# Reading an antibody interface on a YopX protein domain-containing protein

An aspartate in a loop of the target is the most distinctive feature of this site: a compact negative charge that several binder side chains can reach at once. The target is a YopX protein domain-containing protein from Bacillota, and the binder is an antibody Fv.

Target sequence: MRMKTGKYYIGDPCYVVEDQNDWIKLLEDTNYFENKNQSYKGQPIYCGGTAYGDGCYESNKGKCYGVDAGLLGIMPVEVIDIPETEAEFLGSIETFDKDFDVEIGKGLFIFGDIIIDTRE

Starting binder, heavy then light chain: VH: QVQLQQPGAELVKPGASVRLSCKASGYNFLKKSIYWVRQRPGQGLQSIGGINVTLGKTNFNERFKTKATLTVDKSSSIAYLQLNSLTSEDSAVYYCTRKTVIRIGSYYDYWGQGTLVTVSA VL: DIQMTQTTSSLSASLGDRVTISCRASQDISNRLNWYQQKPDGTVKLLIYYTSNLYSGVSSRFSGSGSGTDYSLTIKNLEQEDIATYFCQQMRKHPLTFGGGTKLEIK

Predicted structure:
Amino acid sequence: MRMKTGKYYIGDPCYVVEDQNDWIKLLEDTNYFENKNQSYKGQPIYCGGTAYGDGCYESNKGKCYGVDAGLLGIMPVEVIDIPETEAEFLGSIETFDKDFDVEIGKGLFIFGDIIIDTRE
Amino acid sequence: QVQLQQPGAELVKPGASVRLSCKASGYNFLKKSIYWVRQRPGQGLQSIGGINVTLGKTNFNERFKTKATLTVDKSSSIAYLQLNSLTSEDSAVYYCTRKTVIRIGSYYDYWGQGTLVTVSA
Amino acid sequence: DIQMTQTTSSLSASLGDRVTISCRASQDISNRLNWYQQKPDGTVKLLIYYTSNLYSGVSSRFSGSGSGTDYSLTIKNLEQEDIATYFCQQMRKHPLTFGGGTKLEIK
Repeated sequence: MRMKTGKYYIGDPCYVVEDQNDWIKLLEDTNYFENKNQSYKGQPIYCGGTAYGDGCYESNKGKCYGVDAGLLGIMPVEVIDIPETEAEFLGSIETFDKDFDVEIGKGLFIFGDIIIDTRE
Repeated sequence: QVQLQQPGAELVKPGASVRLSCKASGYNFLKKSIYWVRQRPGQGLQSIGGINVTLGKTNFNERFKTKATLTVDKSSSIAYLQLNSLTSEDSAVYYCTRKTVIRIGSYYDYWGQGTLVTVSA
Repeated sequence: DIQMTQTTSSLSASLGDRVTISCRASQDISNRLNWYQQKPDGTVKLLIYYTSNLYSGVSSRFSGSGSGTDYSLTIKNLEQEDIATYFCQQMRKHPLTFGGGTKLEIK
């Protein structure tokens, strides 16, 4: 799946969707992130379930991603409900200067050159 | 206020099953996992396992994989622990607790009061 | 599984004392160690997370330290309310195991 150049949050979406009604609606609209086409505030997002649910999962670049809702994903920074500086403590803020590929399946998360294998 | 509400006691016969409830309130139930902990009389705390409330995925202590089943009712904000084929060794207090994950770790920040399960002939 | 050992199962001390409760892991847990207090009525509360961080609302009389496999909880200026059993828990690897507990009595 192809994402446009830009600035993105990578992490558990539950941390950056603050309003409880917005969170419930997002879960319902995406069929608990099982749908292949996902959006939030009119922008494409991609989230999926981790292999073991909640925990801390390390990327190939050594960053540890904390996960409460058992989810990891990528969302444009334009749609997150908290400041980027706060989001960077909960996940990572990444800039992609070209279009890039995203793949999520069976606990493996690939966001361009960032790989988070939650099966380990 | 975050609360996890459990019934106080269950009296059951050997060989039966029991389903223990844990009603959550005061937070978004669909954002955090629920874990279950057993304490036998006069003994310490023993992890049973947990459930991702959002997706329904479970993580069990291998010792409980055939003894226990974890489920949730998302609309009612209730987590369930079902125990099968009960014996006197299953007599214990069973706690539910909420797991919170932060960047530097995780912890069980809110606990139910526990349900005393007594298995008696 | 990672075995957590609290070699002291029972400890008796006086009001105003300082006590230290030890916890040892069977392998490195990279500071992923929490402390819990269980009151005599069964109520369980989080005290310390990630070795040394005081949970919100917990008295500063509690502190934690350690690294690798060896960890401790220190309680200073003991008060009557500190009568409880104290458990460590590792959060490194499932199953998330507890120590056997240390029962604190105040004479």

The aspartate is D54. Binder residues carry the prefix H: (heavy chain) or L: (light chain), numbered sequentially along each chain; target residues have no prefix. At the start, H:S33, H:Y35 and H:K99 all meet D54, H:K32 pairs with D68, and H:L30 and H:K31 lie along the helices that hold C14, W23 and L27. All structures here are modelled, and every effect on binding is a computed prediction, not a measurement. Each mutant is compared with the reference, the best design so far.

## 1. H:K32Q

H:K32, in CDR-H1, forms a salt bridge with the target's D68. Does the replacement H:K32Q improve predicted complementarity at the interface?

No, predicted binding worsens, and the starting design remains the reference. The model does not place Q32 reliably, so its contacts cannot be read. A likely reason is charge: glutamine is neutral and cannot form a salt bridge with D68.

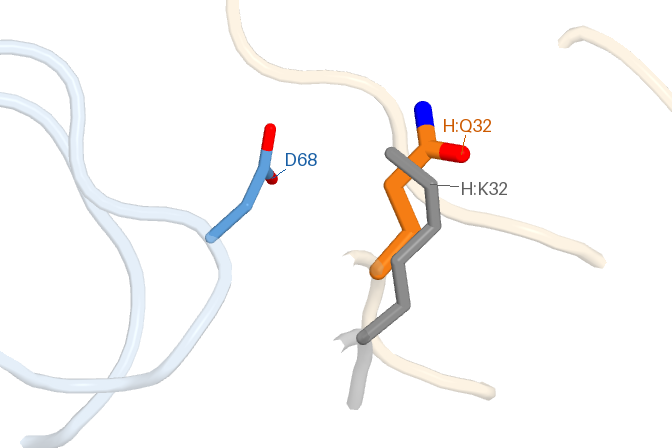
Close-up of H:K32Q beside the target's D68, with the old side chain gray, the new one orange and the target residue blue. Here and below, any dashes link polar atoms that lie close in one sampled model; a bond that most other predictions lack is treated as absent in the text.

## 2. H:K57V, H:R103G and L:H94R

In CDR-H2, the side chain of H:K57 hydrogen-bonds to the backbone of T50. In CDR-H3, H:R103 packs against F89 but sits near K63, another positive charge. In CDR-L3, L:H94 has no steady contact. True or false: the three replacements together would boost the binder's predicted affinity.

True; predicted affinity goes up by a large margin, and this mutant becomes the reference. V57 and L:R94 both pack against Y52, while G103 makes only slight contact with C56 and G66. Elsewhere, H:K31 gains a backbone-to-backbone hydrogen bond with A69, H:N52 packs on G53 and H:I104 on C56, while H:V101 loses its backbone bond to Y15. Relief of the repulsion at K63 may contribute, but the three changes arrive together and none can be credited alone.

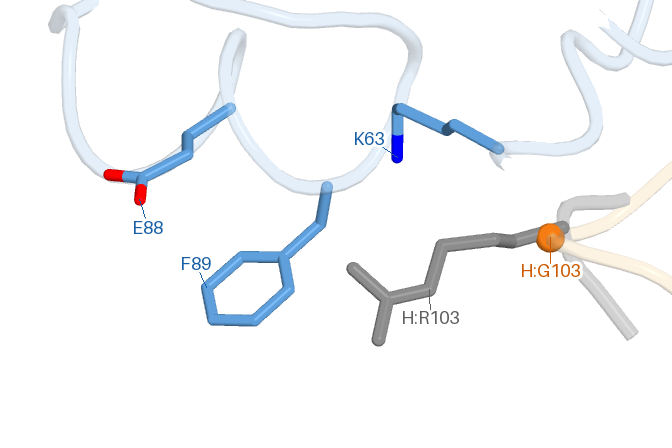
Close-up of H:R103G near the target's K63, E88 and F89.

## 3. H:V57I

H:V57, in CDR-H2, packs against Y52. Classify the predicted effect of H:V57I on interface affinity: enhancing, neutral or detrimental?

Neutral, by prediction; the reference keeps V57. I57 packs on the same tyrosine. The two side chains are both nonpolar and close in size, which probably explains the tie.

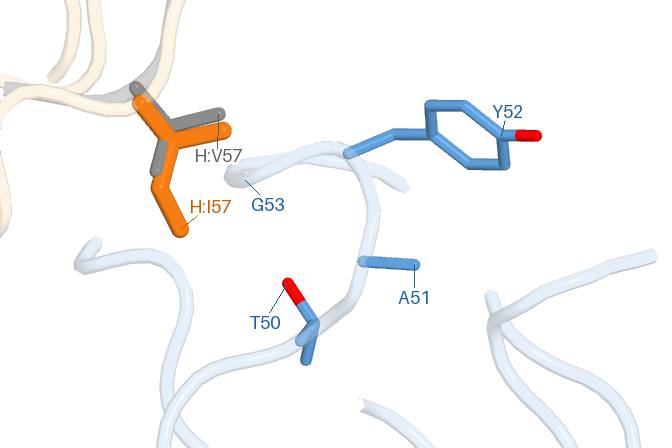
Close-up of H:V57I near the target's T50, A51, Y52 and G53.

## 4. H:K99S

H:K99, in CDR-H3, packs against D54 and forms a salt bridge with it. Does H:K99S improve the predicted fit with the target?

No, predicted binding worsens severely, and the mutant is set aside. S99 has no steady contact with the target, and the whole binder shifts in the model. Serine carries no charge to pair with D54, which is the likely root of the loss.

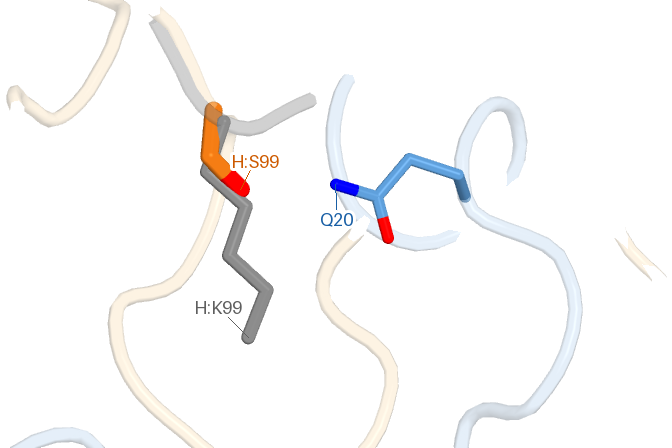
Close-up of H:K99S near the target's Q20, with the old binder laid onto the new pose.

## 5. H:K31A, H:N52T and H:G103R

In CDR-H1, the side chain of H:K31 hydrogen-bonds to the backbones of C14 and V17 and packs on C14 and W23; its backbone also bonds to that of A69. In CDR-H2, H:N52 packs on G53 and hydrogen-bonds to the backbone of A69. In CDR-H3, H:G103 makes only slight contact. True or false: this triple mutant would have higher predicted affinity.

False; predicted affinity stays about level, and the reference stands. A31 keeps only its packing on C14. T52 packs on G53 and A69 and hydrogen-bonds to both the side chain and the backbone of D54. R103 again packs on F89 and sits near K63. H:V57 gains contact with G53, while H:I104 loses C56. Gains and losses may cancel, but this mutant cannot separate them.

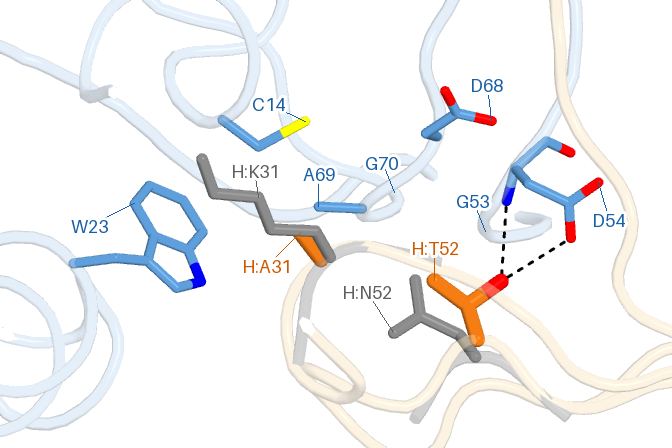
Close-up of H:K31A and H:N52T near the target's C14, W23, G53, D54, D68, A69 and G70.

## 6. H:V101L

H:V101, in CDR-H3, packs on G66, V67 and D68, and its backbone hydrogen-bonds to D68. Classify the predicted effect of H:V101L: enhancing, neutral or detrimental?

Detrimental, by prediction; V101 stays in the reference. L101 keeps all those contacts and adds G55, though H:I104 loses its packing on C56. The contacts give no clear explanation; the larger side chain may simply fit less comfortably.

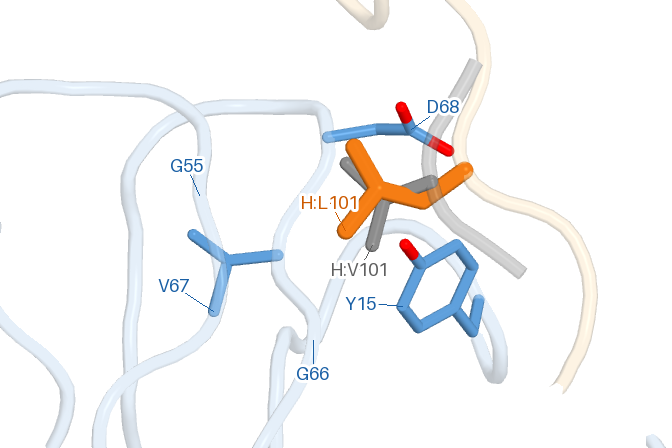
Close-up of H:V101L near the target's Y15, G55, G66, V67 and D68.

## 7. H:L30Y

H:L30, in CDR-H1, packs on L27, and its backbone hydrogen-bonds to W23. Would H:L30Y improve predicted complementarity here?

No, predicted binding worsens, and L30 is retained. Y30 packs on I24, L27 and Y32, so it touches more of the target, yet the backbone bond to W23 disappears and H:N52 loses G53. The bulkier ring probably costs more than its extra contacts return.

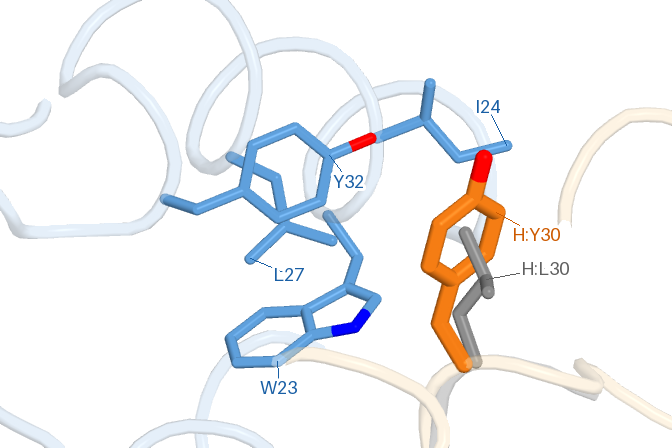
Close-up of H:L30Y near the target's W23, I24, L27 and Y32.

## 8. H:N52F

H:N52, in CDR-H2, packs on G53, and its side chain hydrogen-bonds to the backbone of A69. True or false: H:N52F would raise the predicted affinity.

False; predicted affinity drops sharply, and the reference is unchanged. F52 packs on G53 and D54 but loses the bond to A69. The backbone bonds from H:L30 to W23 and from H:K31 to A69 also vanish, as does the packing of H:S33 on D54. Phenylalanine's side chain is large and cannot hydrogen-bond as asparagine's does, a likely cause of the loss.

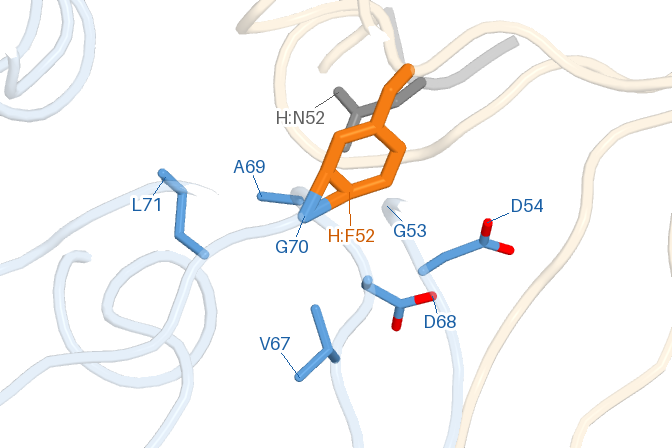
Close-up of H:N52F near the target's G53, D54, V67, D68, A69, G70 and L71.

## 9. H:N28I

H:N28, in CDR-H1, packs on Q20. How should the predicted effect of H:N28I be classified: enhancing, neutral or detrimental?

Enhancing, by prediction, and this mutant becomes the new reference. I28 packs on the same Q20, with no other listed change, so the contacts do not explain the gain.

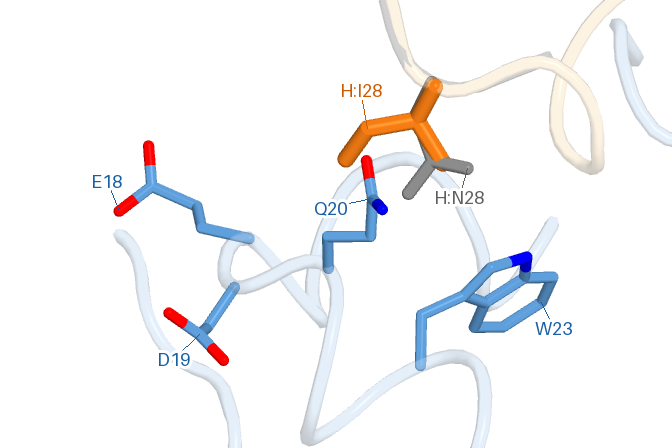
Close-up of H:N28I near the target's E18, D19, Q20 and W23.

## 10. H:I28Y

H:I28 now packs on Q20. Does H:I28Y improve the predicted interface further?

No, predicted binding worsens, and I28 stays. Y28 still packs on Q20, so the contacts again say little. Tyrosine's greater bulk is one possible reason.

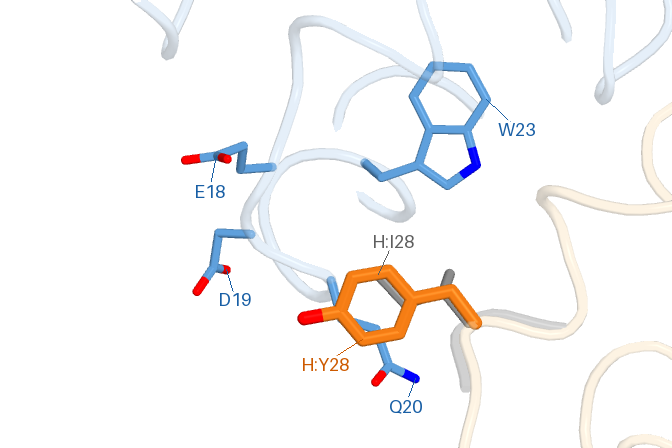
Close-up of H:I28Y near the target's E18, D19, Q20 and W23.

## 11. H:Y35K

H:Y35, in CDR-H1, packs on D54 and hydrogen-bonds to it. True or false: H:Y35K would increase the predicted affinity.

False; predicted affinity stays about level, and the reference keeps Y35. K35 forms a salt bridge with D54, and H:T54 gains packing on A69. One favorable interaction with the acid seems to replace another.

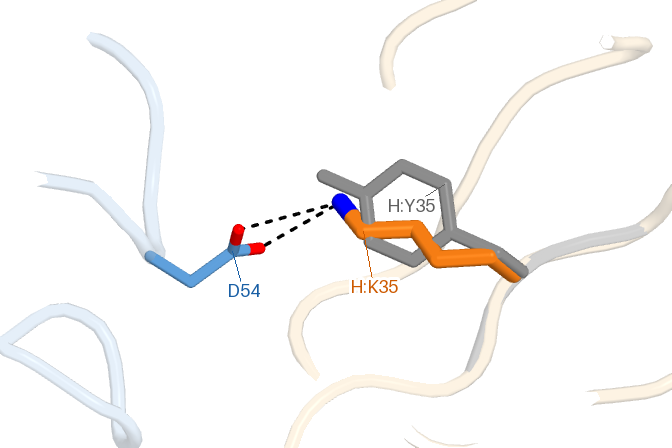
Close-up of H:Y35K beside the target's D54.

## 12. H:I28T

H:I28 packs on Q20. Is the predicted effect of H:I28T enhancing, neutral or detrimental?

Neutral, by prediction, and I28 is kept. T28 packs on Q20 and also hydrogen-bonds to it. That added polar contact may offset the loss of nonpolar surface.

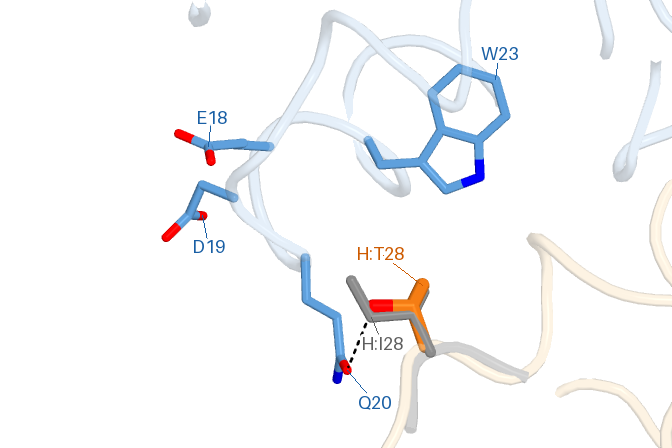
Close-up of H:I28T near the target's E18, D19, Q20 and W23.

## 13. H:K31E

The side chain of H:K31 hydrogen-bonds to the backbones of C14 and V17 and packs on C14 and W23; its backbone bonds to that of A69. Does H:K31E give a better predicted fit?

No, predicted binding worsens severely, and K31 remains. E31 keeps the packing and the backbone bond to A69 but loses the side-chain bonds to C14 and V17. H:I104 also loses its packing on C64. The reversed charge probably suits this spot poorly.

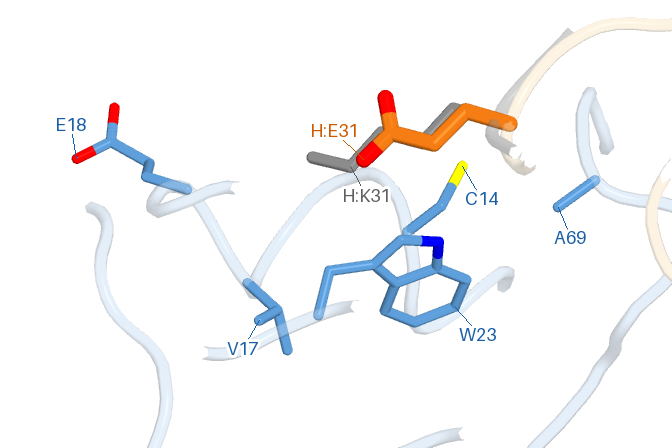
Close-up of H:K31E near the target's C14, V17, E18, W23 and A69.

## 14. H:I28R, H:Y35S and H:T54V

H:I28 packs on Q20, H:Y35 packs on and hydrogen-bonds to D54, and H:T54, in CDR-H2, packs on L27 and Y32. True or false: changing all three would boost predicted affinity.

False; predicted affinity falls steeply, and the reference stands. R28 packs on E18 and hydrogen-bonds to its backbone, S35 has no steady contact, and V54 keeps only Y32. H:K31 also loses its backbone bond to A69. Losing tyrosine's contact with D54 may matter, but the three effects cannot be separated.

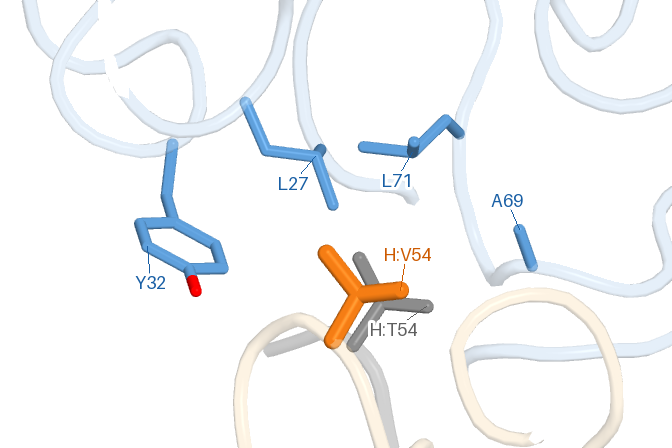
Close-up of H:T54V near the target's L27, Y32, A69 and L71.

## 15. H:S33Y, H:N52S and L:R94E

H:S33, in CDR-H1, packs on and hydrogen-bonds to D54. The side chains of H:N52 and L:R94 hydrogen-bond to the backbones of A69 and D54, respectively. Classify the predicted effect of the three replacements: enhancing, neutral or detrimental?

Detrimental, by prediction; none is carried forward. Y33 packs on G53 and D54 without the hydrogen bond, S52 makes only slight contact with A69, and L:E94 sits near D54. H:Y35 loses its packing on D54, and H:L55 its packing on Y32. Two negative charges close together likely repel, though the blame cannot be assigned to one change.

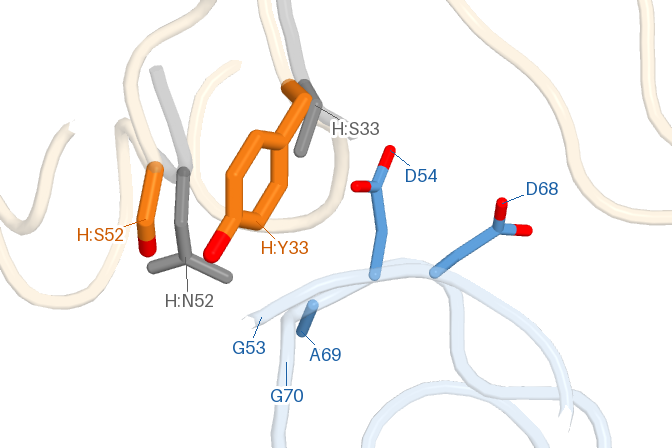
Close-up of H:S33Y and H:N52S near the target's G53, D54, D68, A69 and G70.

## 16. H:N52T

H:N52 hydrogen-bonds through its side chain to the backbone of A69. Does H:N52T, made alone, improve predicted complementarity?

Yes, predicted binding improves, and the mutant becomes the reference. T52 packs on G53 and A69 and hydrogen-bonds to both the side chain and the backbone of D54. H:K31 adds a bond to the backbone of E18, H:V57 packs on G53, and H:T54 trades L27 for A69. The small, polar threonine probably gains by engaging D54 directly.

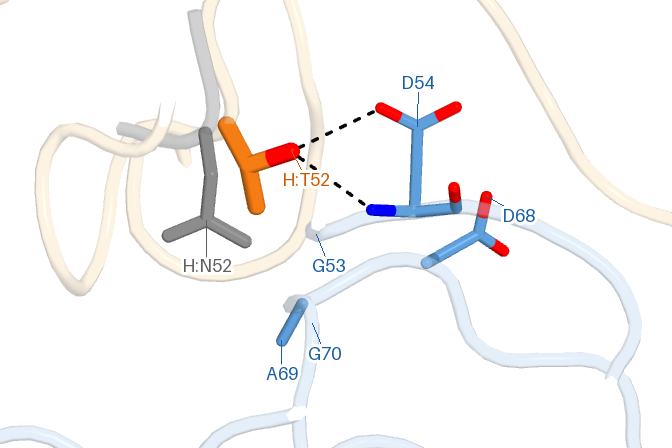
Close-up of H:N52T near the target's G53, D54, D68, A69 and G70.

## The final design

The last reference is the best design overall, predicted to bind far better than the start. It carries H:N28I, H:N52T, H:K57V, H:R103G and L:H94R.

Final binder, heavy then light chain: VH: QVQLQQPGAELVKPGASVRLSCKASGYIFLKKSIYWVRQRPGQGLQSIGGITVTLGVTNFNERFKTKATLTVDKSSSIAYLQLNSLTSEDSAVYYCTRKTVIGIGSYYDYWGQGTLVTVSA VL: DIQMTQTTSSLSASLGDRVTISCRASQDISNRLNWYQQKPDGTVKLLIYYTSNLYSGVSSRFSGSGSGTDYSLTIKNLEQEDIATYFCQQMRKRPLTFGGGTKLEIK

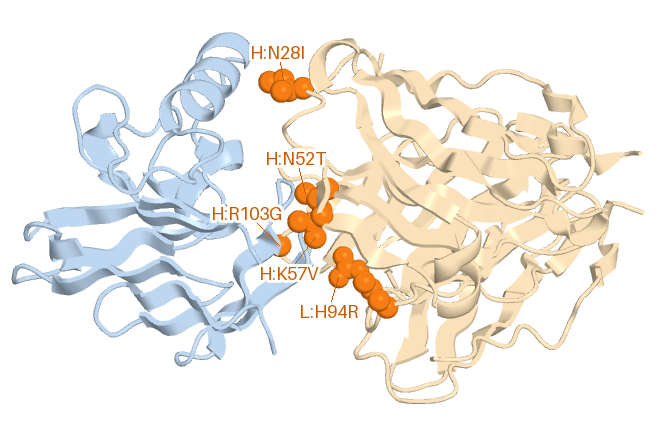
The whole final complex, with the target pale blue, the binder pale orange and the side chains that differ from the start shown as orange spheres.

## What this target wants from a binder

The predictions favor meeting the target's acids with positive or hydrogen-bonding side chains. At D54, H:K99 matters most clearly, since serine there is predicted to be far worse. H:Y35 can be tyrosine or lysine at little predicted cost. L:R94 also reaches D54, but it was tested only alongside other changes, as was the glutamate that did poorly there. H:K32 should stay positive to face D68.

Position H:52 favors a small side chain that can hydrogen-bond: threonine is predicted to beat asparagine, and phenylalanine is strongly disfavored. At H:31, lysine suits the backbones of C14 and V17, and glutamate should be avoided; alanine appeared only in a mixed mutant that came out level.

The nonpolar positions call for restraint in size. Leucine is preferred to tyrosine at H:30, and valine to leucine at H:101, while valine and isoleucine serve equally at H:57 against Y52. At H:28, isoleucine and threonine are predicted to be equivalent and tyrosine worse, for reasons the contacts do not settle. Near K63, a positive charge at H:103 looks unhelpful on general grounds, but no mutant isolates it.